# Substitutions in a nanobody against a mycobacterial amidase

The surface covered by the nanobody was a patch of loops on an amidase from Mycobacterium sp. 852002-40037_SCH5390672, where acidic side chains lay beside nonpolar ones. All structures and outcomes described here were computed, and none was tested by experiment.

Target sequence, possibly one domain of the protein: MLRKQPAAVLAVSVLLLAACSQSRPVATTAAPTTAMSTAPAAPVHGNQVAIDGFAFEPASVTVAAGTTVTWTNRDEEPHTVAASDGSFHSPGMGTGATFAHTFSTAGTFDYVCSIHPMMRGTVVVTG

Starting nanobody: QVQLVESGGGSVQAGGSLRLSCAASGSTSSVNVYGWFRQAPGKEREGVAALYPAYDFTYYADSVKGRFTVSLDNAKNTVYLQMNSLKPEDTALYYCAAVDSSGGRVNRVSSYDYWGQGTQVTVSA

Residues are numbered sequentially along each chain, not by an antibody scheme. In the starting model, the binder's CDR2 loop placed Y52, Y55, F57 and Y59 against a surface that included target E76, P78 and I115. From CDR3, S102 met target H116, R105 reached target F54, D75 and E77, and V106 lay against target E77.

Each variant was made from, and compared with, the best design so far, called the incumbent.

## Y55W, F57N and N107Y

Carrying Y55W, F57N and N107Y, the binder was predicted to be greatly impaired in binding relative to the incumbent. Y55 had hydrogen-bonded to target S114 and leaned on I115, F57 had covered target P78 and G94, and N107 had grazed target E76. The variant could not be placed reliably, so blame could not be assigned among the substitutions.

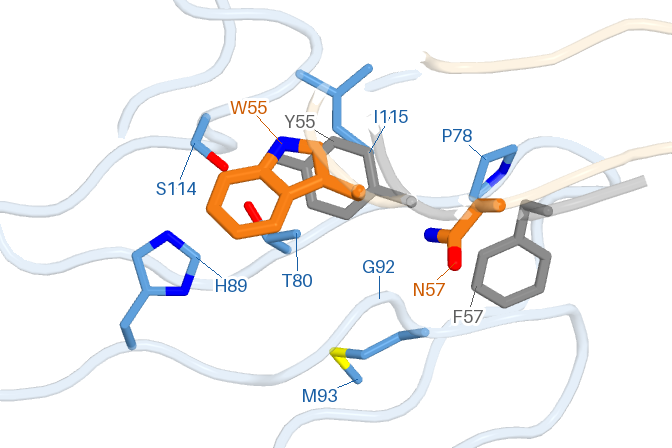
Y55W and F57N near target P78, G92, S114 and I115, with old side chains in gray, new ones in orange and target residues in blue. These views use one predicted model apiece and draw its polar contacts as dashes; the text counts only contacts that most of the models share.

## V99L and G104R

V99L with G104R seemed to diminish predicted affinity. In CDR3, V99 had made no lasting contact and G104 had only brushed target F54 and E77. No dependable pose emerged. Either larger side chain may have disturbed the loop, but the contacts did not show how.

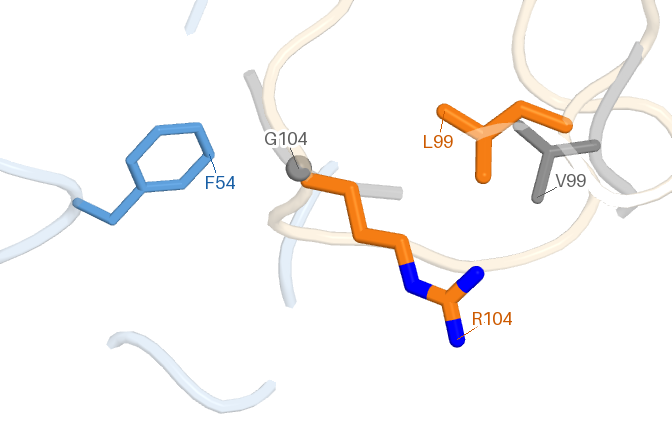
G104R and V99L, laid onto the earlier pose, with target F54.

## V106R

With V106R, computed affinity for the target worsened sharply. V106 had rested against target E77 and hydrogen-bonded to it through the backbone. Arginine might seem a natural partner for glutamate, yet the variant found no convincing pose. Compact, branched valine may have been needed to keep that backbone in position.

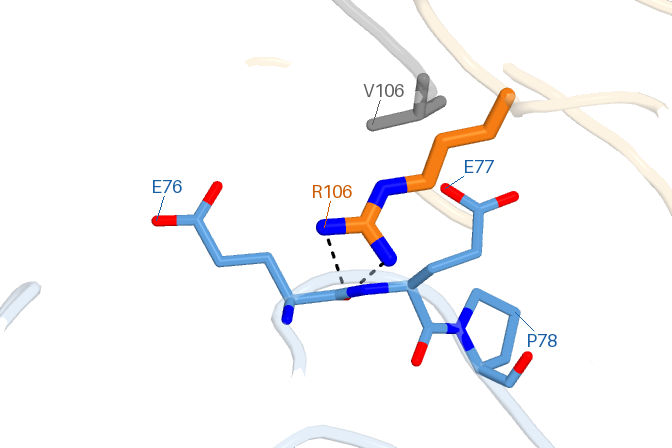
V106R beside target E76, E77 and P78.

## Y52R

The Y52R variant probably bound far less strongly, according to the prediction. The ring of Y52 had lain against target P78 and I115, and with arginine the binding mode became uncertain. A flexible, charged side chain was plausibly a poor match for these nonpolar residues.

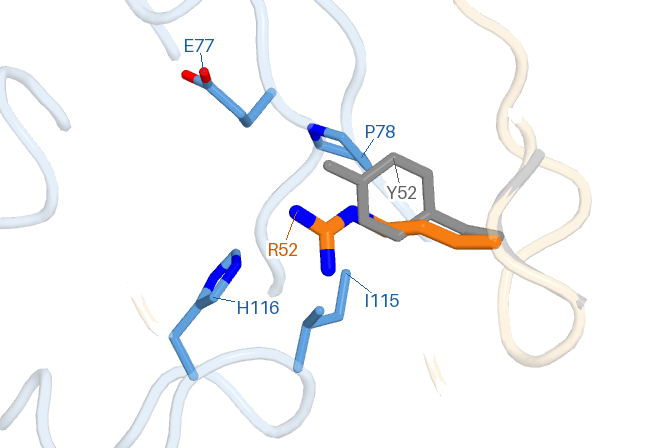
Y52R, laid onto the earlier pose, near target E77, P78, I115 and H116.

## Y52F

The binder was altered by Y52F, and its modelled grip was greatly loosened. Phenylalanine kept the ring that had met target P78 and I115, yet no reliable pose remained. The missing hydroxyl apparently mattered, although it had shown no hydrogen bond to the target, so the contacts left the loss unexplained.

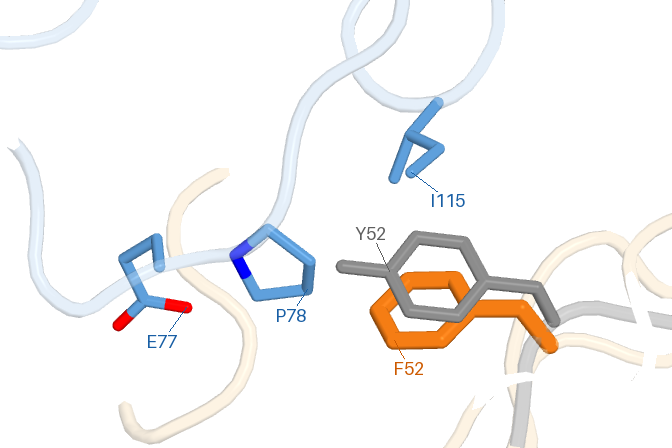
Y52F near target E77, P78 and I115.

## Y55L and G104K

With Y55L and G104K, the binder was predicted to bind less well than the incumbent, and its placement was uncertain. Leucine could not reproduce the side-chain hydrogen bond available to Y55 at target S114, while lysine replaced a flexible glycine at the edge of the interface. Either could have been responsible.

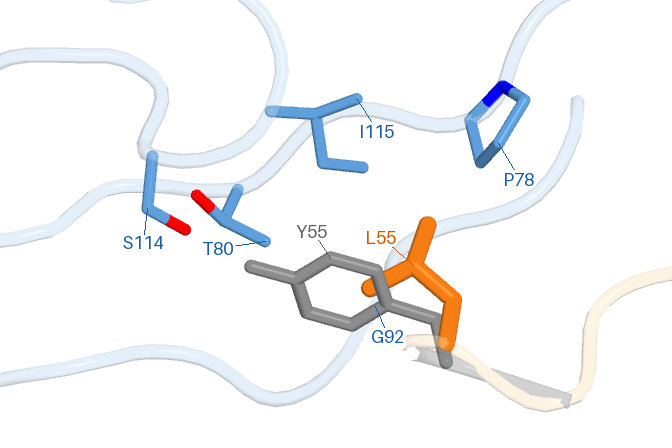
Y55L, laid onto the earlier pose, near target P78, S114 and I115.

## F57N and G103P

F57N with G103P seemed to enhance predicted affinity greatly, and this variant became the incumbent. N57 kept the contact with target P78 but lay against G92 instead of G94. G103 had made no steady contact, whereas P103 sat against target I115 and H116 and formed a backbone hydrogen bond to H116. Proline restricts the backbone and may have held CDR3 in a suitable shape, though it was not tested alone.

Elsewhere, binder Y55 gained contact with target H89 and G92, S102 drew away from target H116, and R105 lost its salt bridge to target D75.

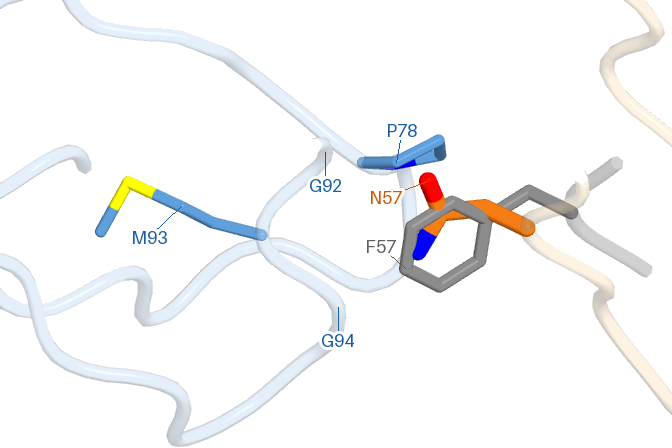
F57N beside target P78, G92, M93 and G94.

## R105Y

After R105Y, computed affinity worsened greatly. Tyrosine still touched target F54 but could not keep arginine's salt bridge to E77. The pose shifted, and binder Y55 lost target H89. Contact with the aromatic ring alone appeared insufficient, which suggested a role for the positive charge.

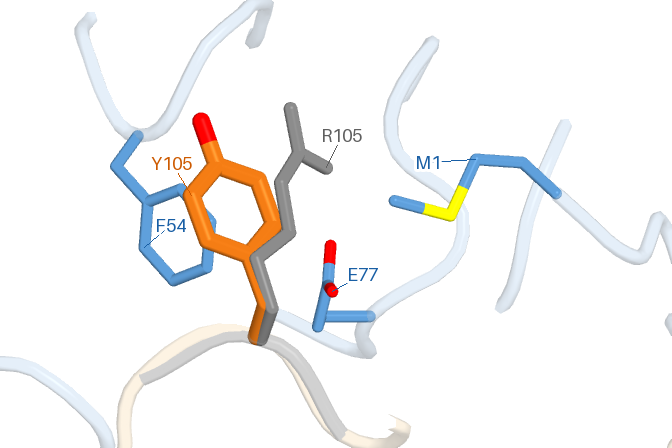
R105Y with target M1, F54 and E77, the old binder laid onto the new pose.

## Y59N

The Y59N variant was predicted to bind more strongly and was carried forward. Y59 had simply rested on target E76, whereas N59 hydrogen-bonded to that residue's backbone. The pose shifted, bringing binder V106 against E76 too. A short amide probably suited this polar spot better than a bulky ring.

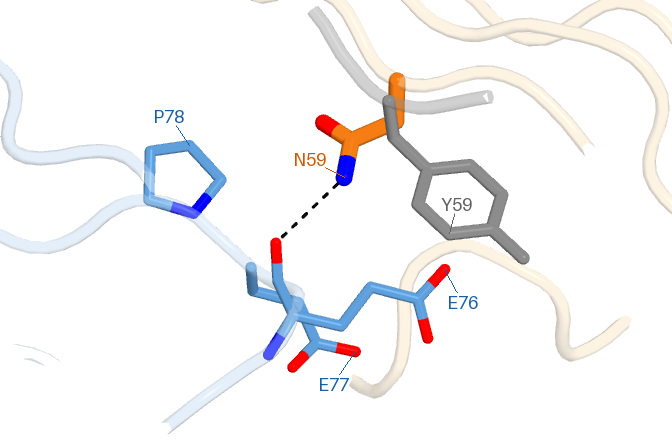
Y59N beside target E76, E77 and P78.

## N57D and R105M

The binder was altered by N57D and R105M, which greatly loosened its predicted grip. Aspartate brought a negative charge to the position facing target P78 and G92, and methionine removed the charge that had paired with target E77. Both changes could disfavor an acidic surface, but no trustworthy pose was available to separate them.

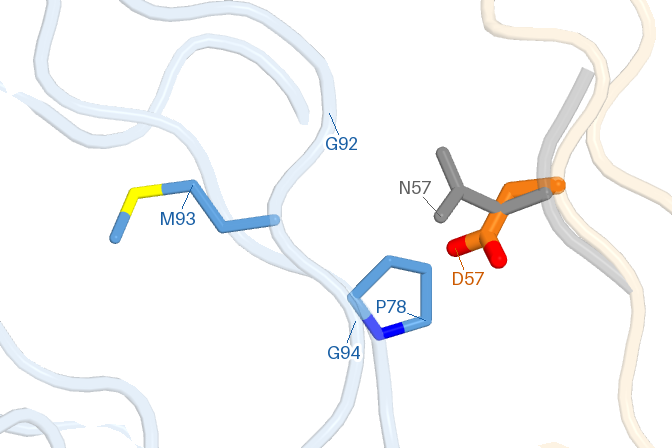
N57D, laid onto the earlier pose, near target P78, G92, M93 and G94.

## A54Y, Y55W and S102T

Carrying A54Y, Y55W and S102T, the binder was improved in predicted binding and became the incumbent. Binder position 54 made no steady contact before or after. In a shifted pose, W55 kept the hydrogen bond to target S114 and lay against S114 and I115, giving up tyrosine's contacts with T80, H89 and G92.

S102 had only skimmed the target, while T102 settled against its H116 and M118. Threonine's extra methyl group may have filled space there, but the gain could be credited only to the combination.

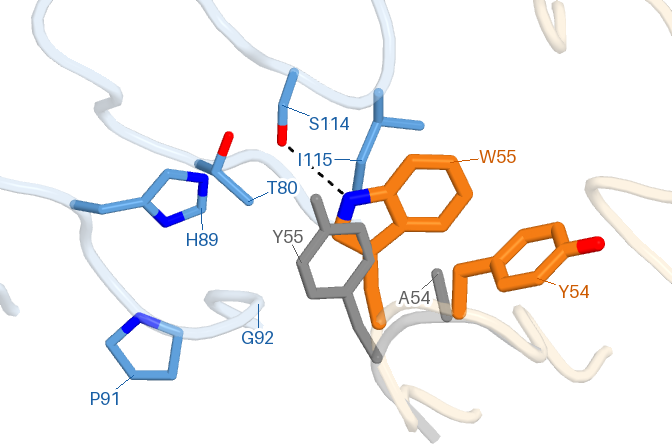
Y55W and A54Y near target T80, H89, G92, S114 and I115.

## N57F

N57F seemed to diminish modelled affinity. The restored phenylalanine again touched target P78 and G94, losing asparagine's contact with G92. This reversion isolated position 57 and showed that asparagine was favored in this background, perhaps because a small polar group fitted better against the backbone exposed at G92.

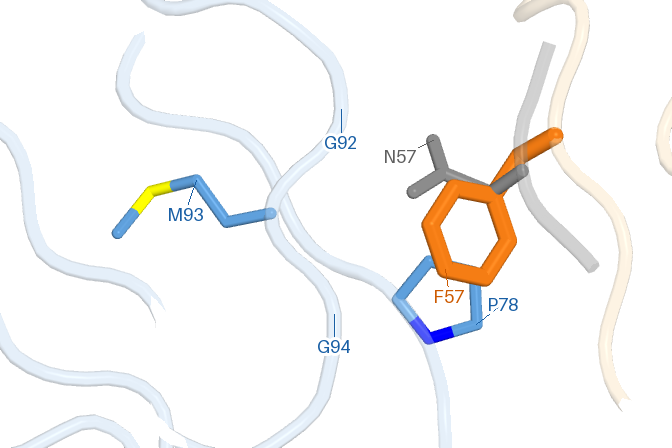
N57F beside target P78, G92, M93 and G94.

## Y52I and T102I

With Y52I and T102I, computed affinity worsened sharply, and no clear pose was found. Isoleucine removed the ring facing target P78 and I115, and replaced the small threonine beside target H116 and M118. Given the earlier sensitivity of Y52, the result said little about position 102 itself.

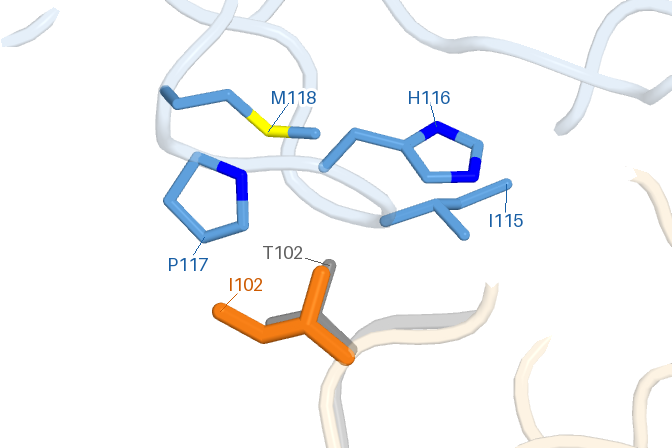
T102I, laid onto the earlier pose, near target I115, H116, P117 and M118.

## Y52N, T102Y and V106Y

The variant with Y52N, T102Y and V106Y was expected to bind far less strongly. It lost the ring over target P78 and I115, and put large rings where compact side chains had met target H116 and M118 on one side and E76 and E77 on the other. Crowding was plausible, but the pose was unresolved and losing Y52 might have sufficed.

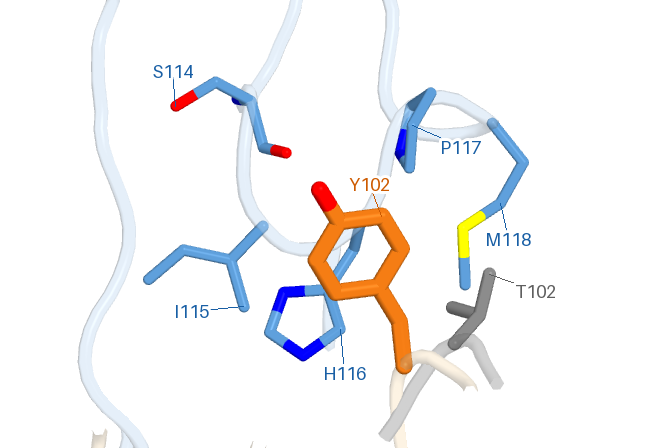
T102Y, laid onto the earlier pose, near target I115, H116 and M118.

## N107P

The binder was altered by N107P, and its computed grip loosened greatly. N107 had by then formed a hydrogen bond to target E76, and the variant could not be docked with confidence. Proline lacks a hydrogen-bond donor, and it may also have distorted the backbone next to binder V106.

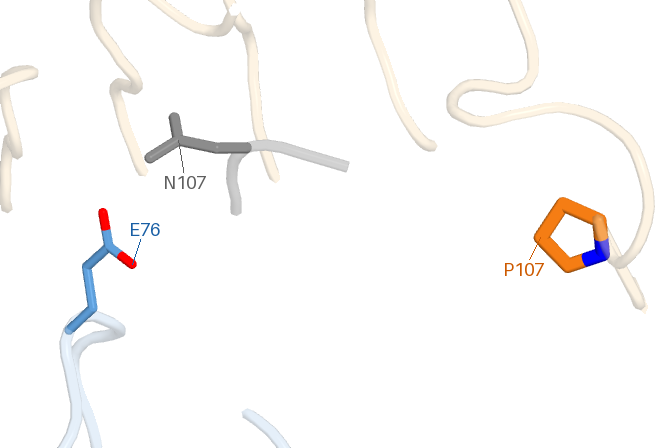
N107P, laid onto the earlier pose, with target E76.

## W55R and R105Y

With W55R and R105Y, predicted binding was severely impaired relative to the incumbent, and no stable placement emerged. The variant gave up both the ring against target S114 and I115 and the salt bridge to target E77. R105Y had already been costly alone, so the effect of W55R remained unclear.

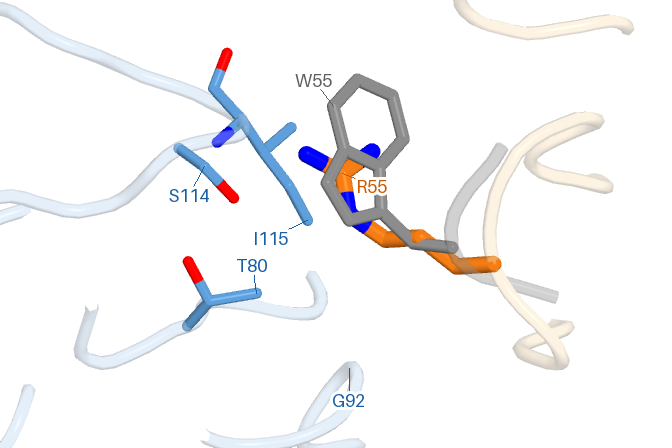
W55R, laid onto the earlier pose, near target T80, G92, S114 and I115.

## P103S and R105L

P103S with R105L seemed to diminish predicted affinity greatly, leaving no credible pose. Serine probably made the loop more flexible where P103 had met target I115 and H116. Leucine, like the other uncharged replacements for R105, could not form a salt bridge with target E77. Their separate effects were unknown.

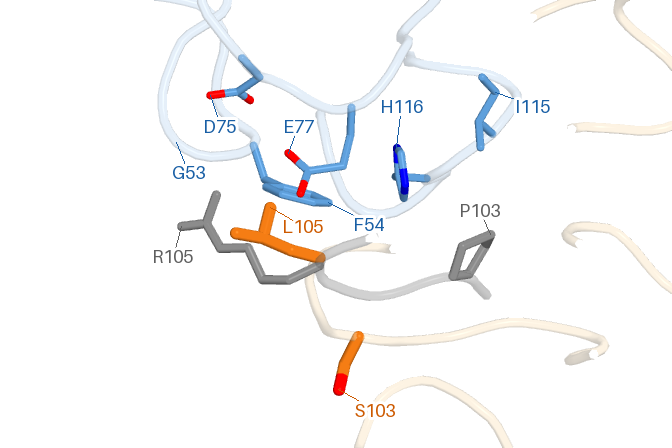
R105L and P103S, laid onto the earlier pose, near target F54, E77, I115 and H116.

## D56S and N107Y

With D56S and N107Y, computed affinity improved, and the variant became the incumbent. Binder position 56 made no steady contact with either side chain, though removing a negative charge may have helped near an acidic patch. Y107 lay against target E76 in place of asparagine's hydrogen bond, the pose shifted, and binder V106 lost its contact with E76. Neither substitution was isolated.

Since tyrosine did well here without that hydrogen bond, the earlier loss with proline more likely reflected backbone shape.

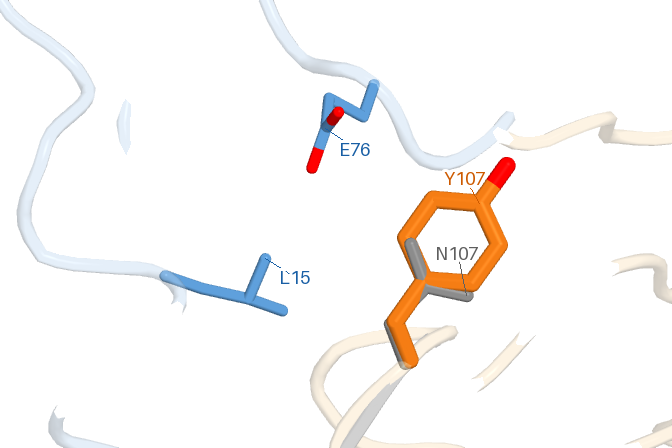
N107Y with target L15 and E76, the old binder laid onto the new pose.

## The resulting design

The best design carried A54Y, Y55W, D56S, F57N, Y59N, S102T, G103P and N107Y. It was predicted to bind far better than the start, with a confidently modelled interface. It contained all three substitutions of the first variant, showing how much their effect depended on the surrounding sequence.

Final nanobody: QVQLVESGGGSVQAGGSLRLSCAASGSTSSVNVYGWFRQAPGKEREGVAALYPYWSNTNYADSVKGRFTVSLDNAKNTVYLQMNSLKPEDTALYYCAAVDSTPGRVYRVSSYDYWGQGTQVTVSA

In this model, binder N57 also hydrogen-bonded to the backbone of target G92, and binder D113 formed a salt bridge with target K4. R105 still lay against target F54, but its salt bridge to E77 was no longer evident.

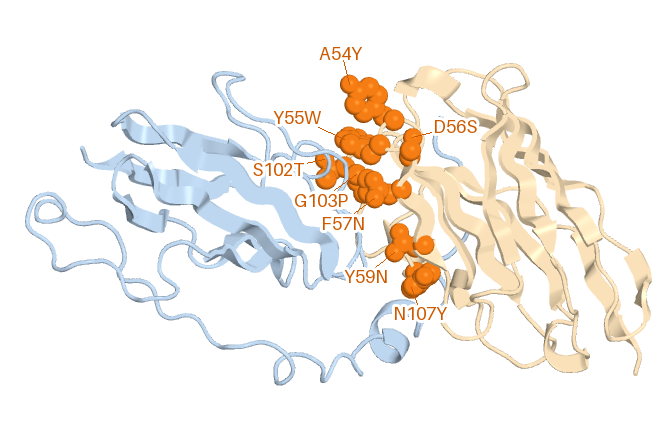
The final complex, with the target in pale blue, the binder in pale orange and side chains that differ from the start as orange spheres.

## What the target wants from a binder

In CDR2, the predictions favored tyrosine specifically at 52, over target P78 and I115, and a ring able to hydrogen-bond at 55, against target S114 and I115. At 57 and 59 they preferred asparagine to aromatic rings, with the short amides reaching the backbone of target G92 and E76.

In CDR3, they favored compact threonine at 102 and proline at 103 along target I115, H116 and M118, although both were judged only in combinations. They also favored keeping arginine at 105 by target F54 and valine at 106 against target E77, while tyrosine at 107 suited target E76 in the final background.

The predictions argued against replacing Y52 or R105, even conservatively in the case of Y52, and against proline at 107. Variants that added a positive side chain all fared worse, so the acidic patch was no invitation to add arginine or lysine.